Engineer: What surface of the target does this binder cover?

Analyst: It covers a mostly helical patch, with adjoining loops and a little strand, on a DarT domain-containing protein from Granulicella. The patch mixes nonpolar side chains with acidic and basic ones. The structures are models, and every change in binding is judged by how a structure predictor scores the interface, with no laboratory measurement.

Engineer: The target sequence is: MDVPAFTQLFPKLYHLTFASNLPGIRQHGLLSTTALAKLHGFDEDELRATVTERRRCIQQLHGVTLRDQIPMNEKKMKTCLVGVSIPEWIALLNTKIFFFLSKEKALEFAGKYADYENVLLETDTAGLLTTHAEDATLCRIHPGAFLSNARPRGRNSFIPIAEYLYKKSRDTPAELTLDTAVPNILDISQITTLG

The starting binder, a nanobody, is: QVQLVESGGGVVQTGDSLMLSCTVSGHTFWLDNMGWFRQTPRKQREFVAAIRGVEGTTIYGNSVKGRFTVSRDNAKNMVYLRMNSLKPEDTAVYFCAVLNFLAISRRPPSGYGYWGQGTQVTVSS

Folding the sequences together gives this model.
Amino acid sequence: MDVPAFTQLFPKLYHLTFASNLPGIRQHGLLSTTALAKLHGFDEDELRATVTERRRCIQQLHGVTLRDQIPMNEKKMKTCLVGVSIPEWIALLNTKIFFFLSKEKALEFAGKYADYENVLLETDTAGLLTTHAEDATLCRIHPGAFLSNARPRGRNSFIPIAEYLYKKSRDTPAELTLDTAVPNILDISQITTLG
Amino acid sequence: QVQLVESGGGVVQTGDSLMLSCTVSGHTFWLDNMGWFRQTPRKQREFVAAIRGVEGTTIYGNSVKGRFTVSRDNAKNMVYLRMNSLKPEDTAVYFCAVLNFLAISRRPPSGYGYWGQGTQVTVSS
């Protein structure tokens, strides 16, 4: 699929973040988790732990974990992952900046994190791909969602736009990903606080 | 500290193949996005190829696409550049580099924060 065709089909992209992240995004742009950790001077051991683990449960609940990456989720990941270990897959996801192609899917995902003030960035696809078209990849699945998706996934799940085959409605990509910083993200996005 | 050491340069003939290696010191190599650049006297560094850390996705400069292949071995902390069908215009000092985590693109040399000292490749007619 060529970039002009992709942009016509998906003129907006949707990035979900927390309101507490906006000051950093204003200063440095949109960064992956890995890039953000490097920005804050994490040492090699801190970086490895941060990028290979599901940070959200571990940092807040030291010594007490009720439903972290519970055994059922790990068993699901093992059955779905192809050619990558669980730590490698988590590390791969943490190198990427994710955009939903559907506002409804982004809002549905936000509902799973309702304890925090969520912010939706509605990004102009044409503006984003002016710089990032070559580095953008598409994914047919939501790569972080294992409970609702049993489909196989691995390194080959991230497909450059130019190589992405889109002929049927089932070919609709779920997410777009970038590995490089987006310093102008707020210039090309509308910001909505979700509560 | 990240240190990069290129090797495998030399003098070859037009049409030959050559493989460059870059050893990268550092504990997070498997996360690092790597690039290859080349430079001739009085010219700016030209982008040759790049490879992403974890997933290994590659891009190439237009002048080398289809002839050069970048690859990596995370277990050995190495990145490689296989150069096929070499031409006199491929004569240059070749550098490997690590992409800065704030970079917006993998092509411009200004996006790279750590550089090796380079290895000379000379392609004779």

Numbering is sequential along each chain, not by an antibody scheme. The first mutant has E to D at position 55 and L to I at position 99. What do the original residues do, and how does it fare?

Analyst: E55, in CDR2, rests against target L92 and forms a salt bridge with target K96, close to the target's like-charged D179. L99, in CDR3, has no consistent contact. Computed binding goes down sharply, and the mutant cannot be placed with confidence. The shorter aspartate may fail to reach K96, or the branched isoleucine may disturb CDR3.

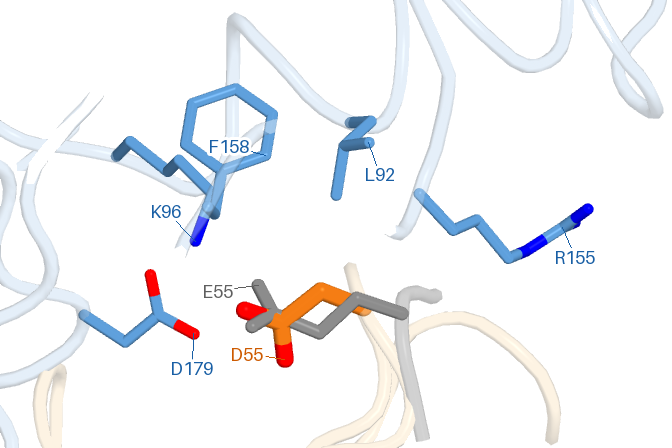
E to D at position 55 is overlaid on the parent pose, with the old side chain gray, the new one orange, and target L92, K96, R155, F158 and D179 blue. Throughout, dashed lines are the polar contacts of just the one model drawn; the text follows the consensus of the predictions, so the two can differ.

Engineer: What about R to A at position 52?

Analyst: R52, in CDR2, lies against target D179 and makes a salt bridge to it, with the target's positive K96 nearby. The edit is predicted to be strongly deleterious. A52 has no lasting contact, and the binder shifts. It gains some contacts, including a hydrogen bond from its T57 to target D179, but its W30 leaves target R48 and V51, and its F101 leaves target K38. The arginine probably helps hold the whole binder in register.

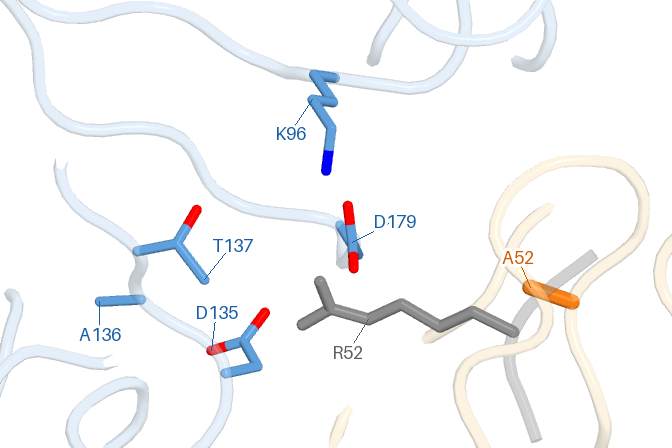
R to A at position 52 is shown with target K96, D135, A136, T137 and D179.

Engineer: How does F to L at position 101 do, together with S to A at position 105?

Analyst: Both are in CDR3, where F101 sits against target A35, K38 and L39, and S105 only grazes target D135 and T180. This mutant is far inferior by the score and has no reliable pose. Leucine may cover that helix less well than a broad ring, though the serine edit could also contribute.

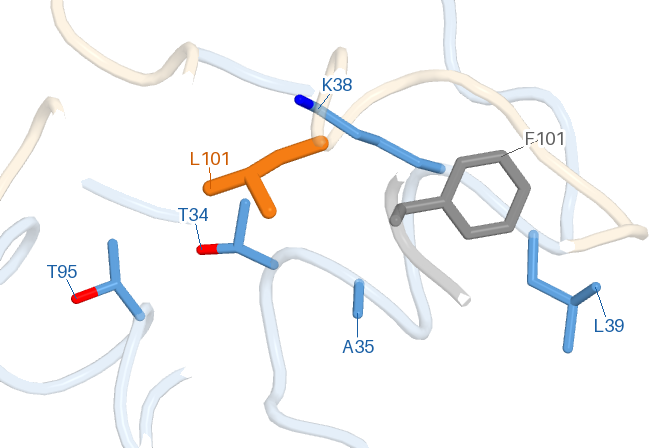
F to L at position 101 is overlaid on the parent pose beside target T34, A35, K38, L39 and T95.

Engineer: And R to D at position 107?

Analyst: R107, in CDR3, forms a salt bridge with target E134. Reversing its charge is expected to hurt a great deal. D107 finds no steady partner, and binder I104 loses its backbone hydrogen bond to target T180, although new packing appears elsewhere, on target T34 and T95. The likely cause is an attraction to E134 turning into repulsion.

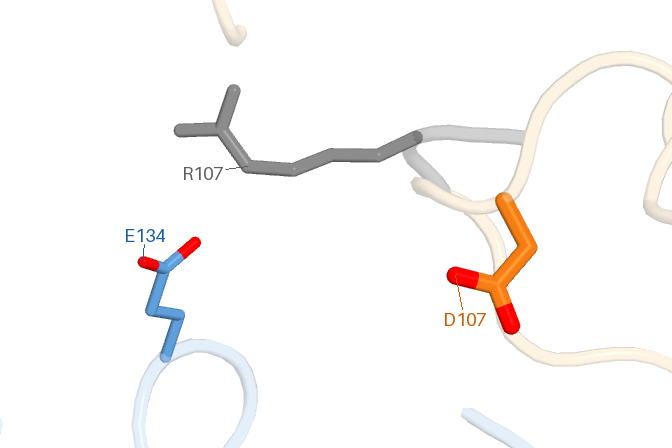
R to D at position 107 is shown with target E134.

Engineer: What happens with I to Y at position 104?

Analyst: I104, in CDR3, nestles against target A181 and P183, besides making that backbone bond to T180. Computed binding falls steeply. No dependable pose emerges, so it is only an inference that tyrosine is too bulky where the two chains run so close.

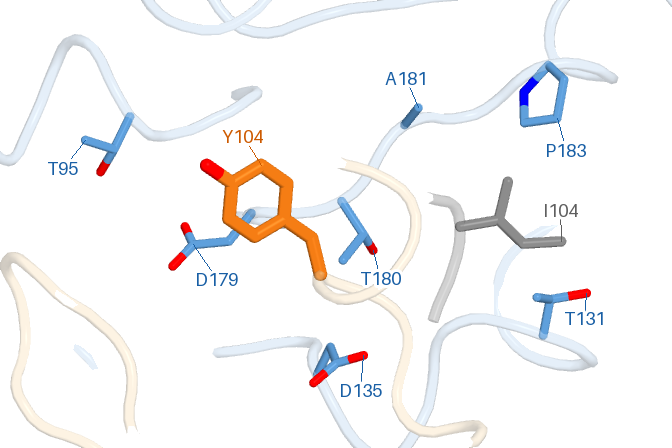
I to Y at position 104 is overlaid on the parent pose among target T95, T131, D135, D179, T180, A181 and P183.

Engineer: Take W to D at position 30, with R to T at position 106.

Analyst: W30, in CDR1, spreads across target R48, V51, T52 and A91, while R106, in CDR3, makes a salt bridge with target D135. The pair is predicted to be highly deleterious, leaving the binder's placement uncertain. A large nonpolar surface and a charge pair are removed together, and either loss could be responsible.

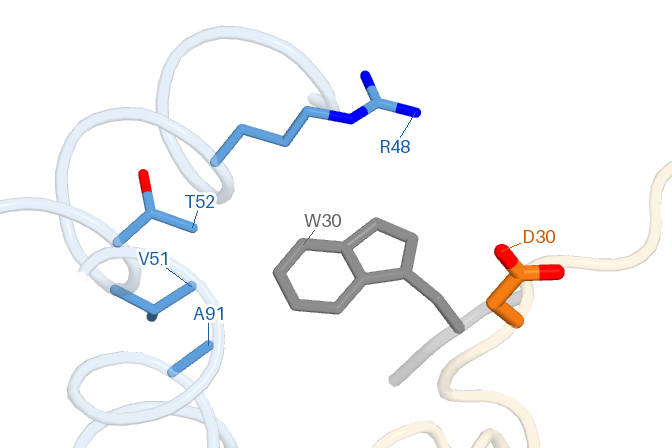
W to D at position 30 is shown with target R48, V51, T52 and A91.

Engineer: What does L to F at position 31 do?

Analyst: The binder's L31, in CDR1, touches target L47 and V51. With phenylalanine, the mutant is much inferior by the score and lacks a trustworthy pose. Both side chains are hydrophobic, so the trouble is probably the size or shape of the rigid ring.

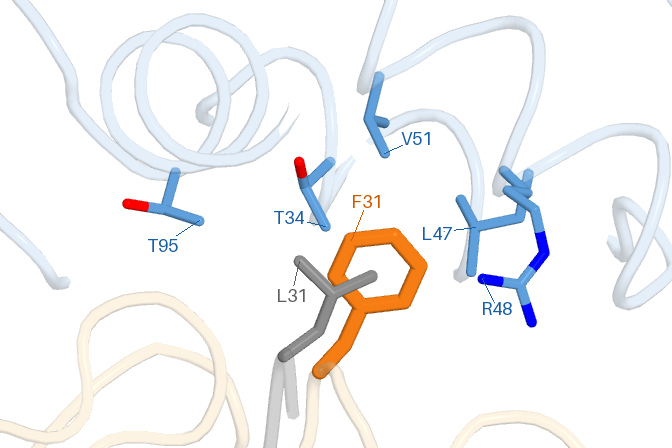
L to F at binder position 31 is shown with target T34, L47, R48, V51 and T95.

Engineer: How about D to Y at position 32, plus V to L at position 54?

Analyst: D32, in CDR1, forms a salt bridge with target K38. V54, in CDR2, leans on target L92 and has a backbone hydrogen bond to target R155. These edits are expected to hurt badly, and the model cannot settle the binder convincingly. Tyrosine gives up the charge that suits K38, and leucine may crowd L92, but their effects cannot be separated.

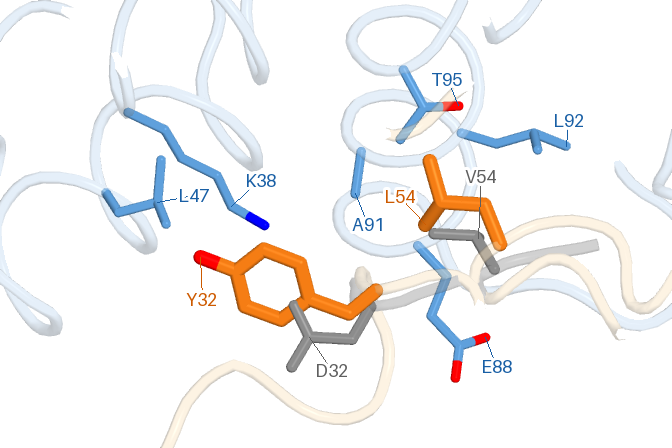
V to L at position 54 and D to Y at position 32 are overlaid on the parent pose near target K38, L47, E88, A91, L92 and T95.

Engineer: Back at position 107, what about R to V?

Analyst: This again replaces the arginine that pairs with target E134. Computed binding goes down, though less severely than with aspartate. V107 makes no consistent contact. Together, the two mutants suggest that losing the salt bridge is costly in itself, and that a negative charge adds to the cost.

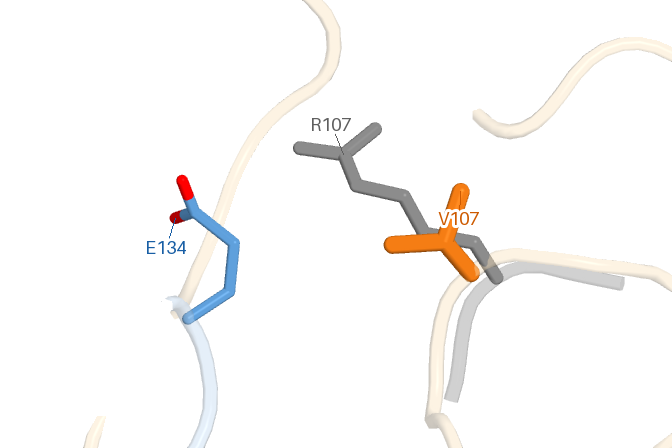
R to V at position 107 is shown with target E134.

Engineer: What comes of V to Y at position 54 and A to W at position 103?

Analyst: V54 meets target L92 and R155, while A103, in CDR3, is hydrogen bonded to target A181, backbone to backbone. The combination is predicted to be severely deleterious and yields no credible pose. Both edits put large rings where small residues approach the target closely, so either might force the surfaces apart.

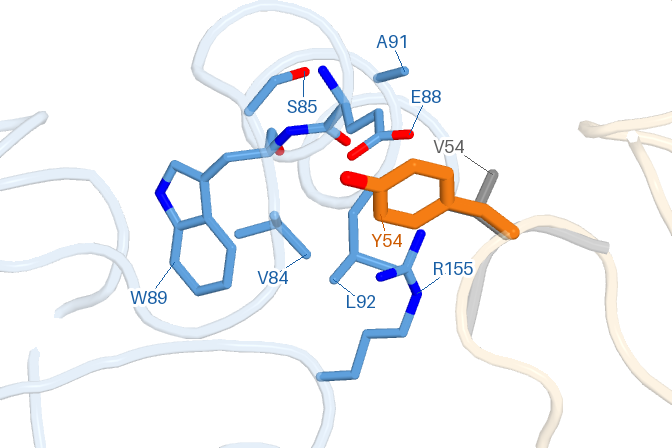
V to Y at position 54 is overlaid on the parent pose with target V84, S85, E88, W89, A91, L92 and R155.

Engineer: And L to Y at position 31?

Analyst: That is the binder leucine resting on target L47 and V51. Computed binding drops heavily, and the pose is again unreliable. Phenylalanine behaves similarly without a hydroxyl, which points to the aromatic ring as the poor fit.

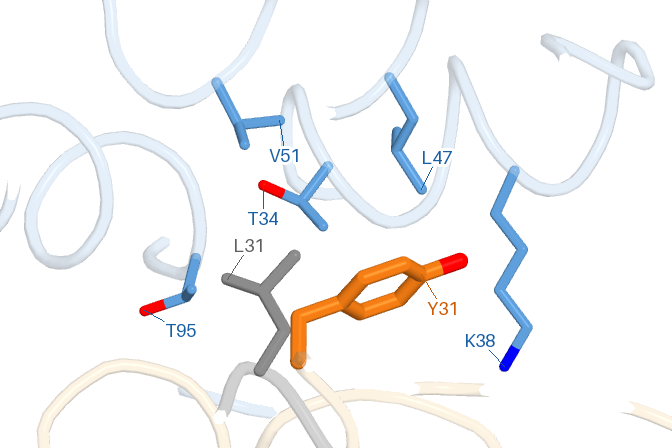
L to Y at binder position 31 is shown with target T34, K38, L47, V51 and T95.

Engineer: Consider W to K at position 30, with L to E at position 102.

Analyst: W30 covers target R48, V51, T52 and A91, and L102, in CDR3, touches the target's own L31. By the score, this mutant is far inferior to the parent sequence, with no well-defined placement. Burying a charge at either nonpolar contact is plausibly costly. Both mutants that replace W30 fare poorly, but each carries another edit, so its share is unknown.

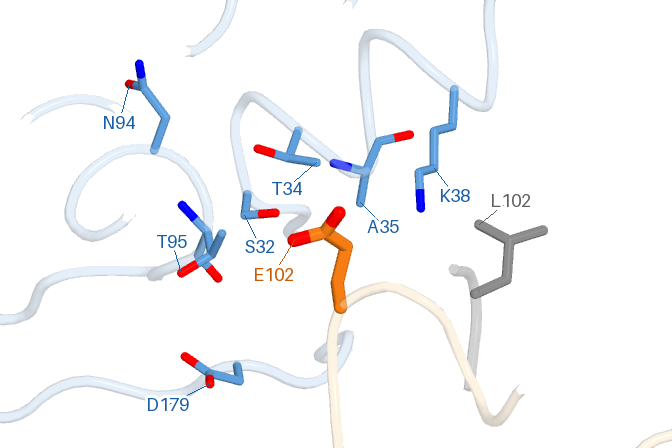
L to E at position 102 is overlaid on the parent pose near target S32, T34, A35, K38, N94, T95 and D179.

Engineer: What about R to Y at position 52, with R to N at position 106?

Analyst: These arginines form salt bridges with target D179 and D135, respectively. Replacing them is expected to hurt greatly. The binder adopts a different pose, with Y52 against target T50, and N106 touching target F109 and making a backbone hydrogen bond to target Y113. Without those positive charges, the acidic patch may no longer orient the binder.

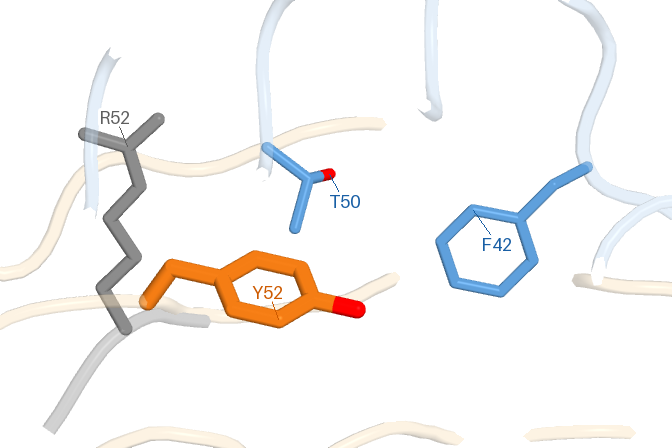
R to Y at position 52 is shown with target F42 and T50, with the parent binder overlaid on the mutant's pose.

Engineer: How does I to V at position 104 fare, with S to V at position 105?

Analyst: I104 contacts target A181 and P183 and has the backbone bond to T180, while S105 just brushes target D135 and T180. Computed binding goes up, and this mutant replaces the starting design as the parent sequence. V104 keeps the backbone bond and the P183 contact but no longer lies against A181, and V105 now meets target T131. That added packing may explain the gain, though neither edit is tested alone.

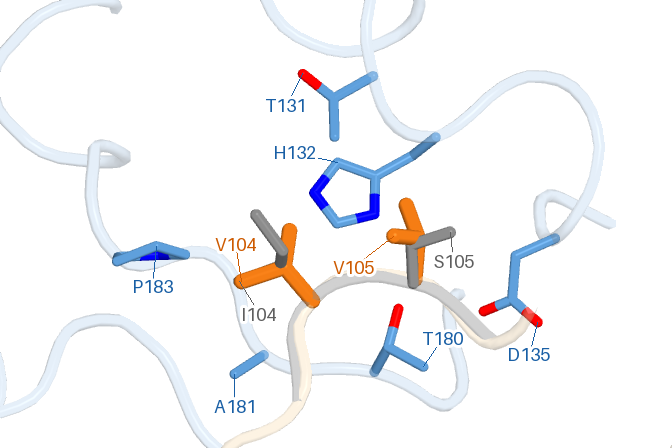
I to V at position 104 and S to V at position 105 are shown with target T131, H132, D135, T180, A181 and P183.

Engineer: On that parent sequence, what does G to L at position 56 do?

Analyst: G56, in CDR2, has no regular contact with the target. The edit is predicted to be beneficial and is carried forward. L56 lies against target R155, and binder R52 is no longer close to the like-charged target K96. Leucine probably uses the nonpolar stretch of R155's side chain, and reduced repulsion may contribute.

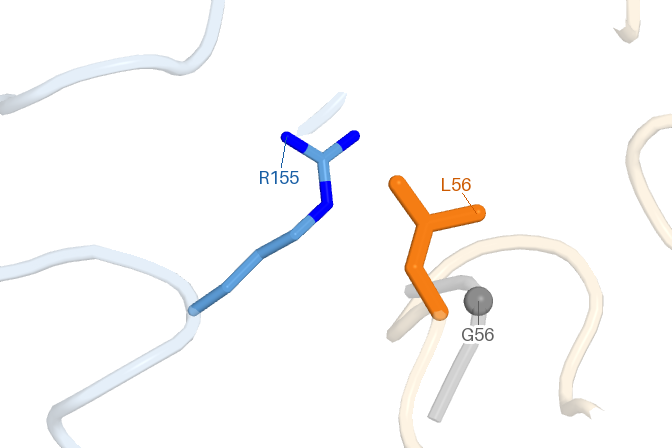
G to L at position 56 is shown with target R155.

Engineer: Which design is best overall?

Analyst: It is the one combining G to L at position 56, I to V at position 104 and S to V at position 105. It is superior to the start by the score, and its interface is confidently predicted. Its sequence is: QVQLVESGGGVVQTGDSLMLSCTVSGHTFWLDNMGWFRQTPRKQREFVAAIRGVELTTIYGNSVKGRFTVSRDNAKNMVYLRMNSLKPEDTAVYFCAVLNFLAVVRRPPSGYGYWGQGTQVTVSS

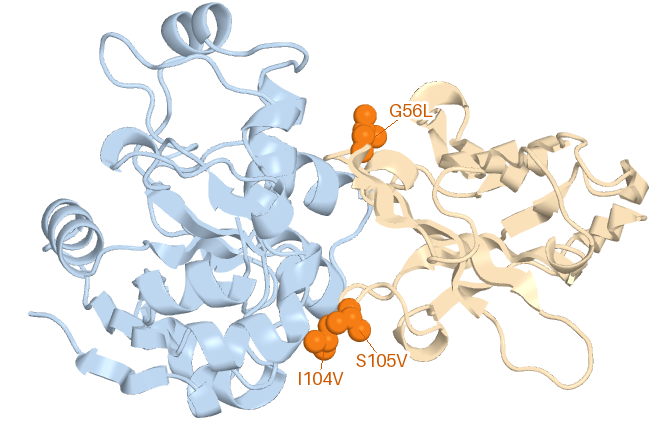
The whole final complex is shown with the target pale blue, the binder pale orange and the side chains that differ from the start as orange spheres.

Engineer: So what does this target want from a binder?

Analyst: The predictions favor arginines at binder positions 52, 106 and 107, facing the target's acidic E134, D135 and D179, with single edits supporting 52 and 107. Binder D32 and E55 pair with target K38 and K96, while W30, F101 and L102 supply nonpolar packing, although these are only ever changed alongside other edits. Binder position 31 favors leucine over an aromatic ring.

In CDR3, the models favor a small residue at 103 and a branched aliphatic one at 104, preserving the backbone bonds to target A181 and T180. The predicted gains come with modest nonpolar side chains where there is little contact to begin with: leucine at 56, and valine at 105 alongside valine at 104. The predictions argue against removing or reversing the paired charges, putting charges into the nonpolar contacts, and adding rings at binder positions 31 and 104, and possibly at 54 and 103.